# Editing a minibinder against a DUF3892 domain

How can a helical binder grip a surface that mixes oily side chains, exposed backbone and charges of both signs? Burying a hydrophobic group can be favorable, but a polar group stripped of water needs a well-placed partner. This is the problem posed by a site of strands and loops on a DUF3892 domain-containing protein from Chloroflexota.

Target sequence: MARAKFDIVIETVRYAADGRIEMARVFERRGAAFSDHVLLSREKLLEKIKSGKKCVTGQRTEFLAGTFKTDKPVQLIGDFISTSPGANKDLLENTPIF

Starting binder, 84 residues: SIYELIKKLIEIKKLIENKPLDYDTYEKIQEKIAEINEELQKLADEYKKEYGGSEEFKAKIDEIKRFRKVKDKLKYYIDWKLLQ

Predicted complex (target, then binder):
């Protein structure tokens, strides 16, 4: 079964005071190409991950480029959105905070 | 036309510039911009089919590039409005 390597790239993240992800700036696959950047709330990001979209951290290679340098897969572990296995909190490792 | 797409961007800016932007409205605005991007791509494809290989093609593509820069500036403004 062939599948896309990733559907969503998280470029930067904002955490709330309680440590949960508040907002993420992402790029989402739309067919063969990725969208412009968009901010997703935690709730919307969670919806996309639960719908089966493959999410990774990374960055666009150049301004308006259609390609990305990807870093780590993002998973839902319990109620937490994390790049770290065995997570007990939200954490996107190596992802710049805005 | 590019003119019609520019008018759509101006309408979006006017919708949000004098009031706080909530997330539900932000999402609706992003979907409107995605539709504009689809229209722009169709226009670019039509320009290539109709004007490919001509001097007019370069001018048409430059027009699209200028639009993309304006759109990108608006997208950062919209993000800023949401984060205030």

All structures and binding effects here are computed estimates, awaiting experimental confirmation. Each round edits the parent sequence, meaning the best design so far, and is compared with it. Edits always refer to the binder, whose second and third helices face the target.

## Round 1: Y26→I, A34→L, D72→Q

What follows from two edits in helix 2 and one in helix 3?

Prediction: The variant greatly underperforms in silico. In the parent, Y26 lies against target V38 and L39 and hydrogen-bonds to the L39 backbone, A34 grazes target R30, and D72 rests on target F63. Isoleucine cannot supply tyrosine's hydroxyl, but with no reliable pose, the loss cannot be assigned to one edit.

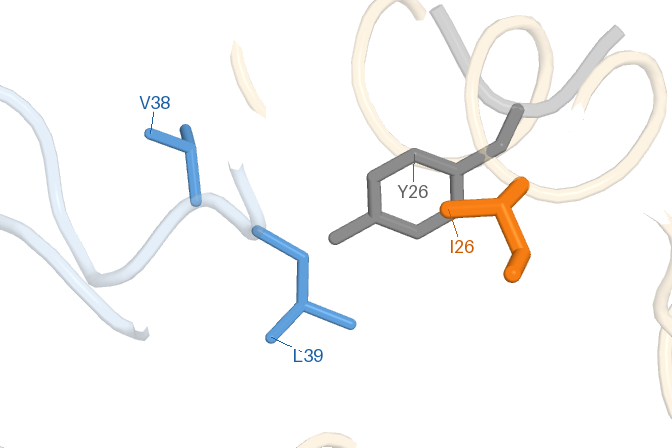
Y26→I near target V38 and L39, with the old side chain gray, the new one orange and target residues blue. Only one of the repeated predictions is pictured each time, with dashes for its possible hydrogen bonds; the text goes by what most predictions agree on, which may be fewer bonds.

## Round 2: Y26→R, A34→G, K75→N

How do arginine, glycine and asparagine fare together?

Prediction: The effect is strongly negative, and docking becomes uncertain. Y26 loses its ring, and glycine may loosen helix 2. Binder K75, which lies along target D36 and H37 and bonds to the H37 backbone, also gets shorter. Their contributions cannot be separated.

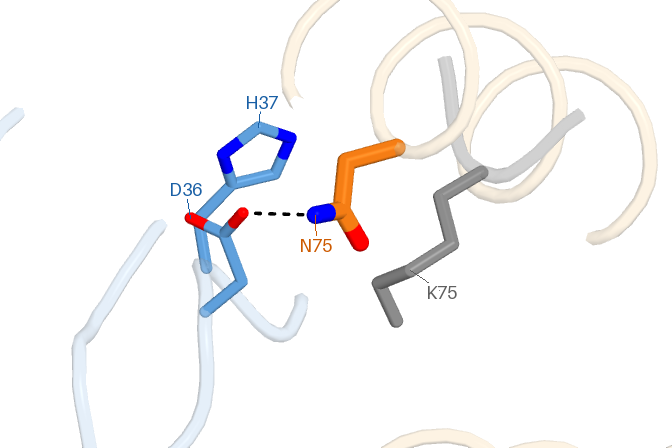
K75→N near target D36 and H37.

## Round 3: D79→N

What happens when this helix 3 acid becomes an amide?

Prediction: The edit is deleterious in the calculation. Binder D79 forms a salt bridge with target R25, hydrogen-bonds to target H37 and touches target L39. Asparagine is similar in shape but uncharged, so losing the bridge may explain why no dependable pose emerges.

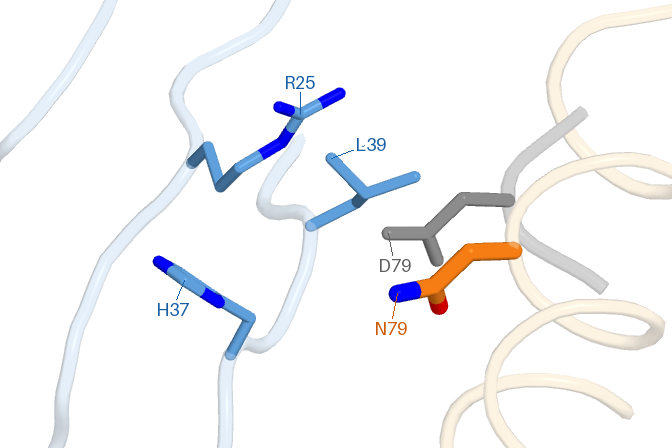
D79→N near target R25, H37 and L39.

## Round 4: Q30→N, D79→H, L82→T

What do edits spread across both helices do?

Prediction: The calculation heavily disfavors them and cannot place the binder with confidence. Shortening Q30 and L82 may withdraw packing from target V38 and L39, respectively, while histidine removes the acid facing target R25. Any of these could contribute.

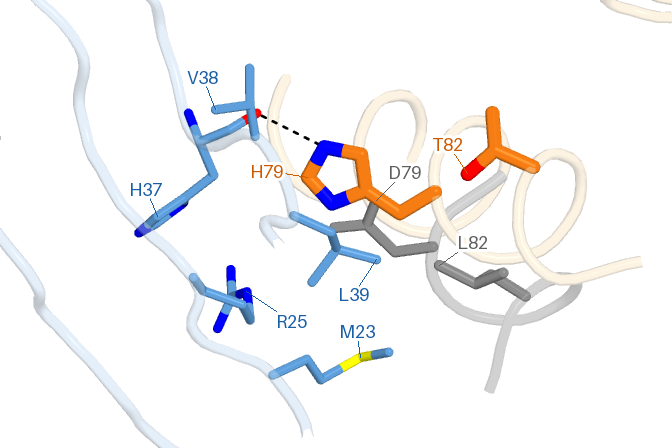
D79→H and L82→T near target M23, R25, H37, V38 and L39.

## Round 5: E27→D, E31→D, D79→N

How does the binder respond to two shorter acids and an amide?

Prediction: It is expected to bind much more tightly, and all three edits enter the parent sequence. The pose shifts. Binder E27 pairs with target K44, whereas D27 turns to target R30, forming a salt bridge and a backbone hydrogen bond. D31 keeps its predecessor's bridge to that arginine, and binder Q30 and A34 now pack against it.

Binder N79 gives up target R25 but bonds to the target H37 backbone, while binder Y23 loses its bonds to the backbone of target L39 and S41. Since D79→N alone is disfavored, the gain probably depends on one or both shorter acids and the new pose.

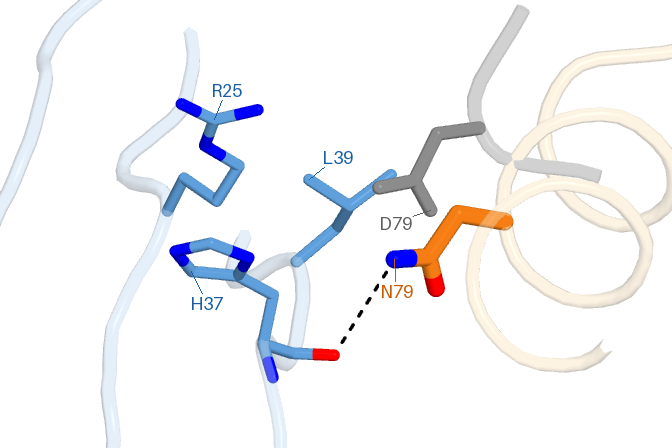
D79→N near target R25, H37 and L39.

## Round 6: D27→W

What does a large aromatic do at position 27?

Prediction: The variant is predicted to bind far more weakly and has no trustworthy pose. Tryptophan cannot reproduce the salt bridge from D27 to target R30, and its bulk may also obstruct the fit.

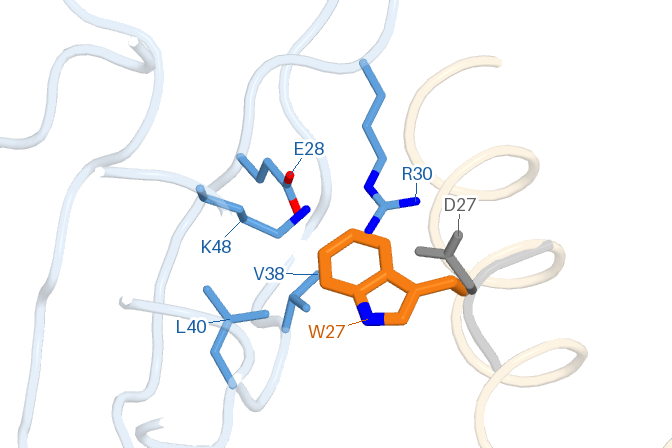
D27→W, laid onto the earlier pose, near target R30, V38 and L40.

## Round 7: Y23→A, D27→Y, N79→D

What if a tyrosine moves along helix 2 and the acid returns at 79?

Prediction: The effect is sharply negative. In a shifted pose, A23 loses Y23's contact with target K44. Y27 leaves target R30 to pack on target V38 and K44 and bond to the L39 backbone, while D79 regains target R25. Binder Q30 and A34 also release target R30, so the new contacts apparently fail to repay those lost.

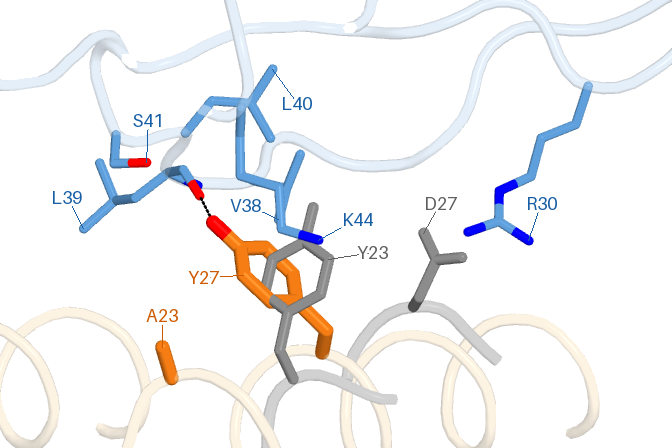
D27→Y and Y23→A near target R30, V38, L39 and K44.

## Round 8: D31→E

What difference does one methylene group make?

Prediction: The edit is strongly deleterious in silico. E31 still forms the salt bridge to target R30 and also packs against it, but binder Q30 loses its contact there. The shorter acid probably holds the arginine where neighboring residues can reach it, so charge alone seems insufficient.

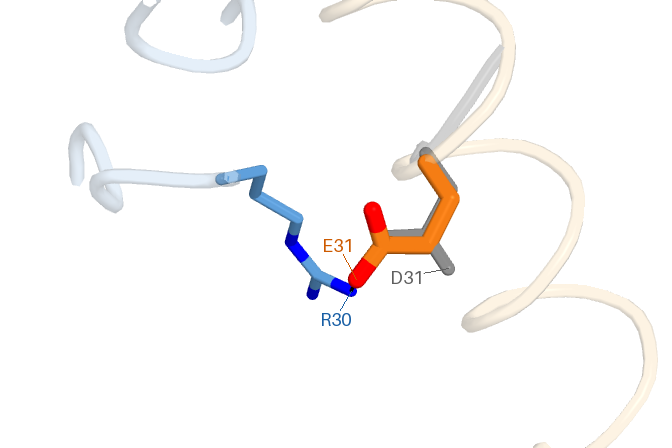
D31→E beside target R30.

## Round 9: Y26→V, I33→L, R68→F

How are three hydrophobic replacements received?

Prediction: They are strongly disfavored, leaving the binding mode unresolved. Valine cannot make Y26's side-chain bond to the target L39 backbone. In the parent, I33 rests against target D36 and R68 only brushes target F63, but the effects of replacing them are not isolated.

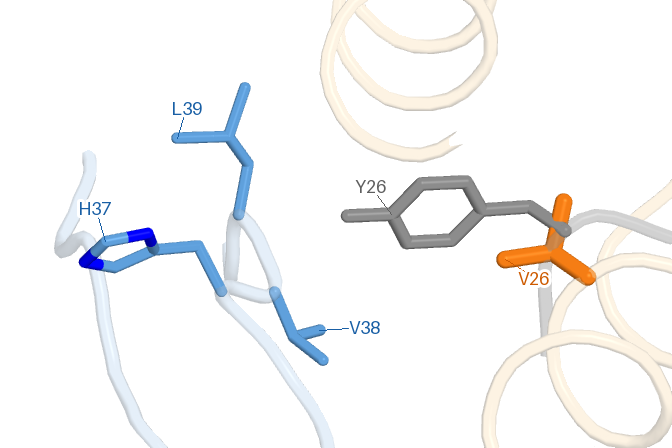
Y26→V near target H37, V38 and L39.

## Round 10: D31→L, N37→D, W80→Y

What comes of moving an acid and exchanging an aromatic?

Prediction: The variant underperforms badly in silico, with no convincing pose. Leucine removes the charge facing target R30, a plausible cause given round 8. However, binder N37, which bonds to target D36 and the F34 backbone, changes too, as does W80, which lacks a steady target contact.

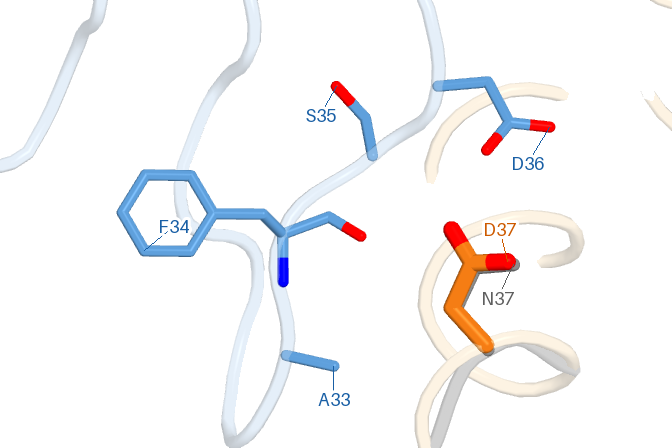
N37→D, laid onto the earlier pose, near target F34, S35 and D36.

## Round 11: K71→D

What does charge reversal do here in helix 3?

Prediction: Computed binding is much weaker. K71 forms a salt bridge with target D36, whereas D71 makes no lasting contact. Binder K75 picks up that bridge, but binder N37 loses its bond to D36 and binder D72 sits near the same acid. Unbalanced negative charge is a likely cause.

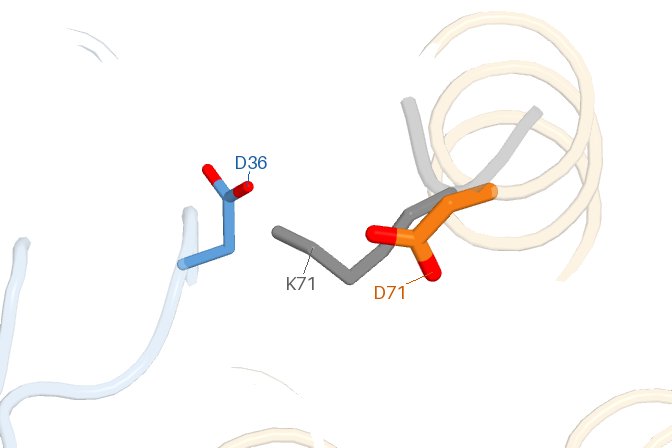
K71→D near target D36.

## Round 12: K75→S

How does a small polar residue compare with this lysine?

Prediction: The edit is predicted to be beneficial and joins the parent sequence. K75 packs along target D36 and H37 and hydrogen-bonds to H37, while S75 only skims D36. Binder K71 now packs on D36, and binder R68 bonds to the target F63 backbone. Removing a long side chain may let these neighbors settle, even though binder D72 comes near the like-charged D36.

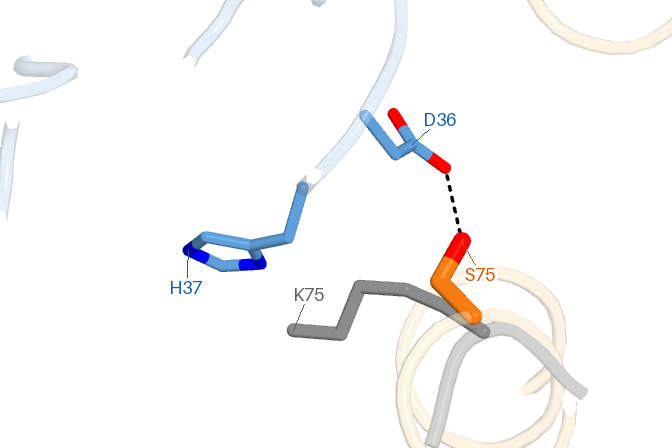
K75→S near target D36 and H37.

## Round 13: Y26→E

What happens with glutamate in place of this tyrosine?

Prediction: The calculation disfavors it. E26 retains a hydrogen bond to the target L39 backbone but loses the packing on target V38. Binder Q30 moves from target R30 toward target S35, D36 and H37. This suggests that the ring matters in addition to the hydrogen bond.

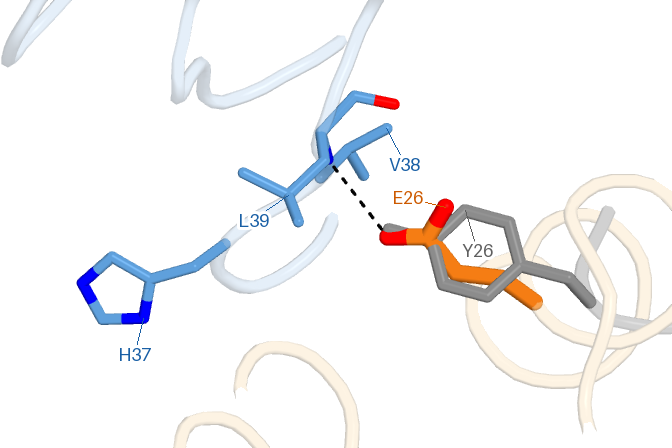
Y26→E near target H37, V38 and L39.

## Round 14: Q30→L

How does leucine compare with glutamine here?

Prediction: The variant is expected to bind more weakly. Both residues pack against target R30 and V38, although binder E38 loses contact with target A32. The contacts do not clearly explain the decline.

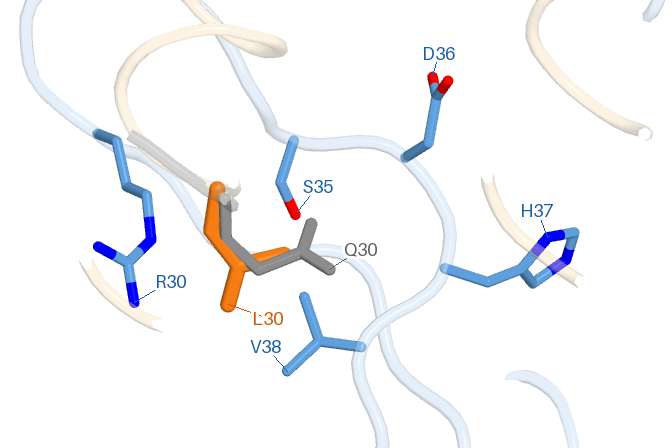
Q30→L near target R30 and V38.

## Round 15: N37→D

What does this edit do on its own?

Prediction: It is roughly neutral in silico and is not retained. N37 engages target F34, D36 and A65, whereas D37 forms a salt bridge with target R30 in a shifted pose. Binder D27 and Q30 release that arginine, while binder Y23 regains its bonds to the backbone of target L39 and S41. Gains and losses appear to cancel.

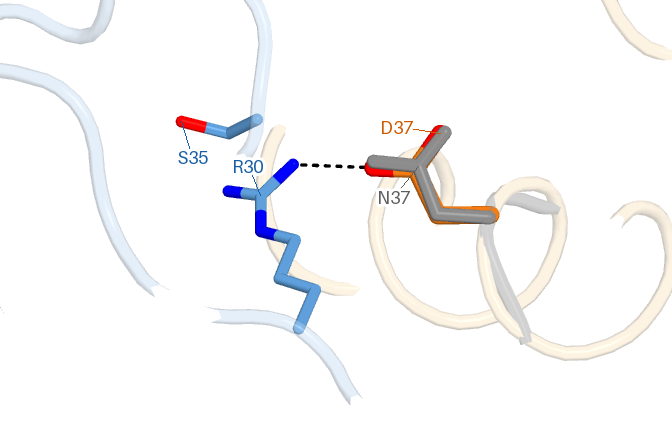
N37→D, with the old binder laid onto the new pose, near target R30 and S35.

## Round 16: D31→I

What does a branched hydrocarbon do at position 31?

Prediction: The effect is large and negative. I31 loses the salt bridge and scarcely reaches target R30. Binder D27 also loses its backbone hydrogen bond there, and binder Q30 its packing. Together with round 8, this suggests that both charge and length matter.

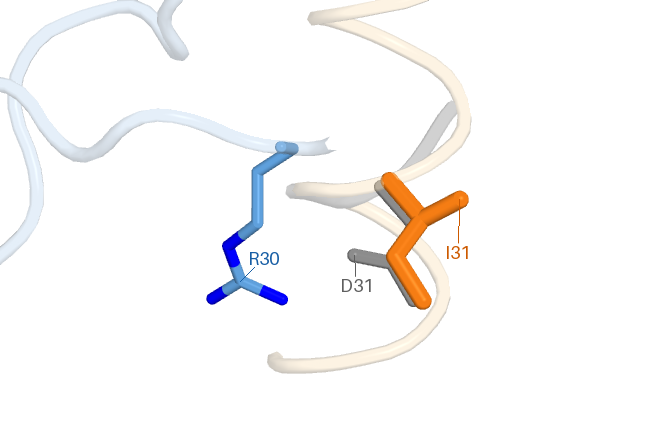
D31→I near target R30.

## Round 17: Y76→S

What follows from trimming this helix 3 aromatic?

Prediction: Computed binding is about unchanged, so the parent keeps Y76. Serine loses the ring's contact with target H37, and binder K71 stops packing on target D36. These contacts seem to contribute little.

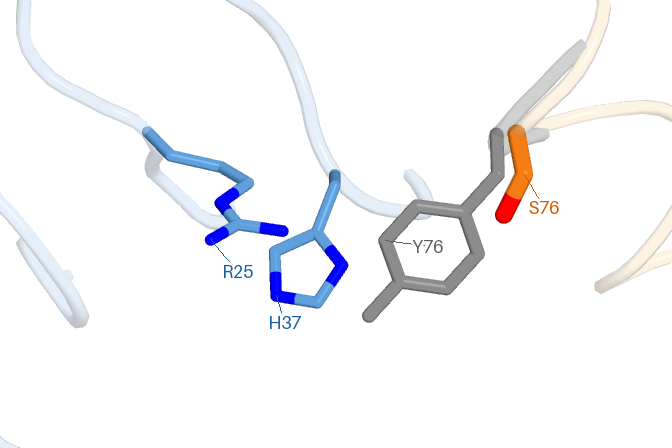
Y76→S near target R25 and H37.

## What this target wants from a binder

The best design comes from round 12 and carries E27→D, E31→D, K75→S and D79→N. It has a confidently modelled interface and far outperforms the starting binder in silico.

Final sequence: SIYELIKKLIEIKKLIENKPLDYDTYDKIQDKIAEINEELQKLADEYKKEYGGSEEFKAKIDEIKRFRKVKDKLSYYINWKLLQ

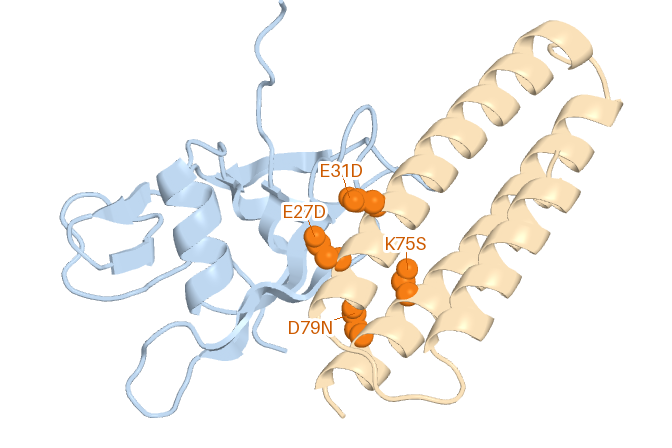
The final complex, with the target pale blue, the binder pale orange and side chains that differ from the start as orange spheres.

The predictions favor short acids at binder positions 27 and 31 around target R30, with glutamine packing alongside at binder position 30. They favor tyrosine at 26 to cover target V38 and reach the L39 backbone, a positive side chain at 71 facing target D36, and a small serine at 75. Asparagine at 79 works in the company of the shorter acids, but is disfavored alone. Binder L82 and L83 cover target L39, and binder I64, K65 and R68 meet target F63, though none is tested individually.

The calculations argue against bulk at binder position 27, a longer acid or hydrocarbon at 31, leucine at 30, and acids at 26 or 71. Positions 37 and 76 tolerate the single edits tried.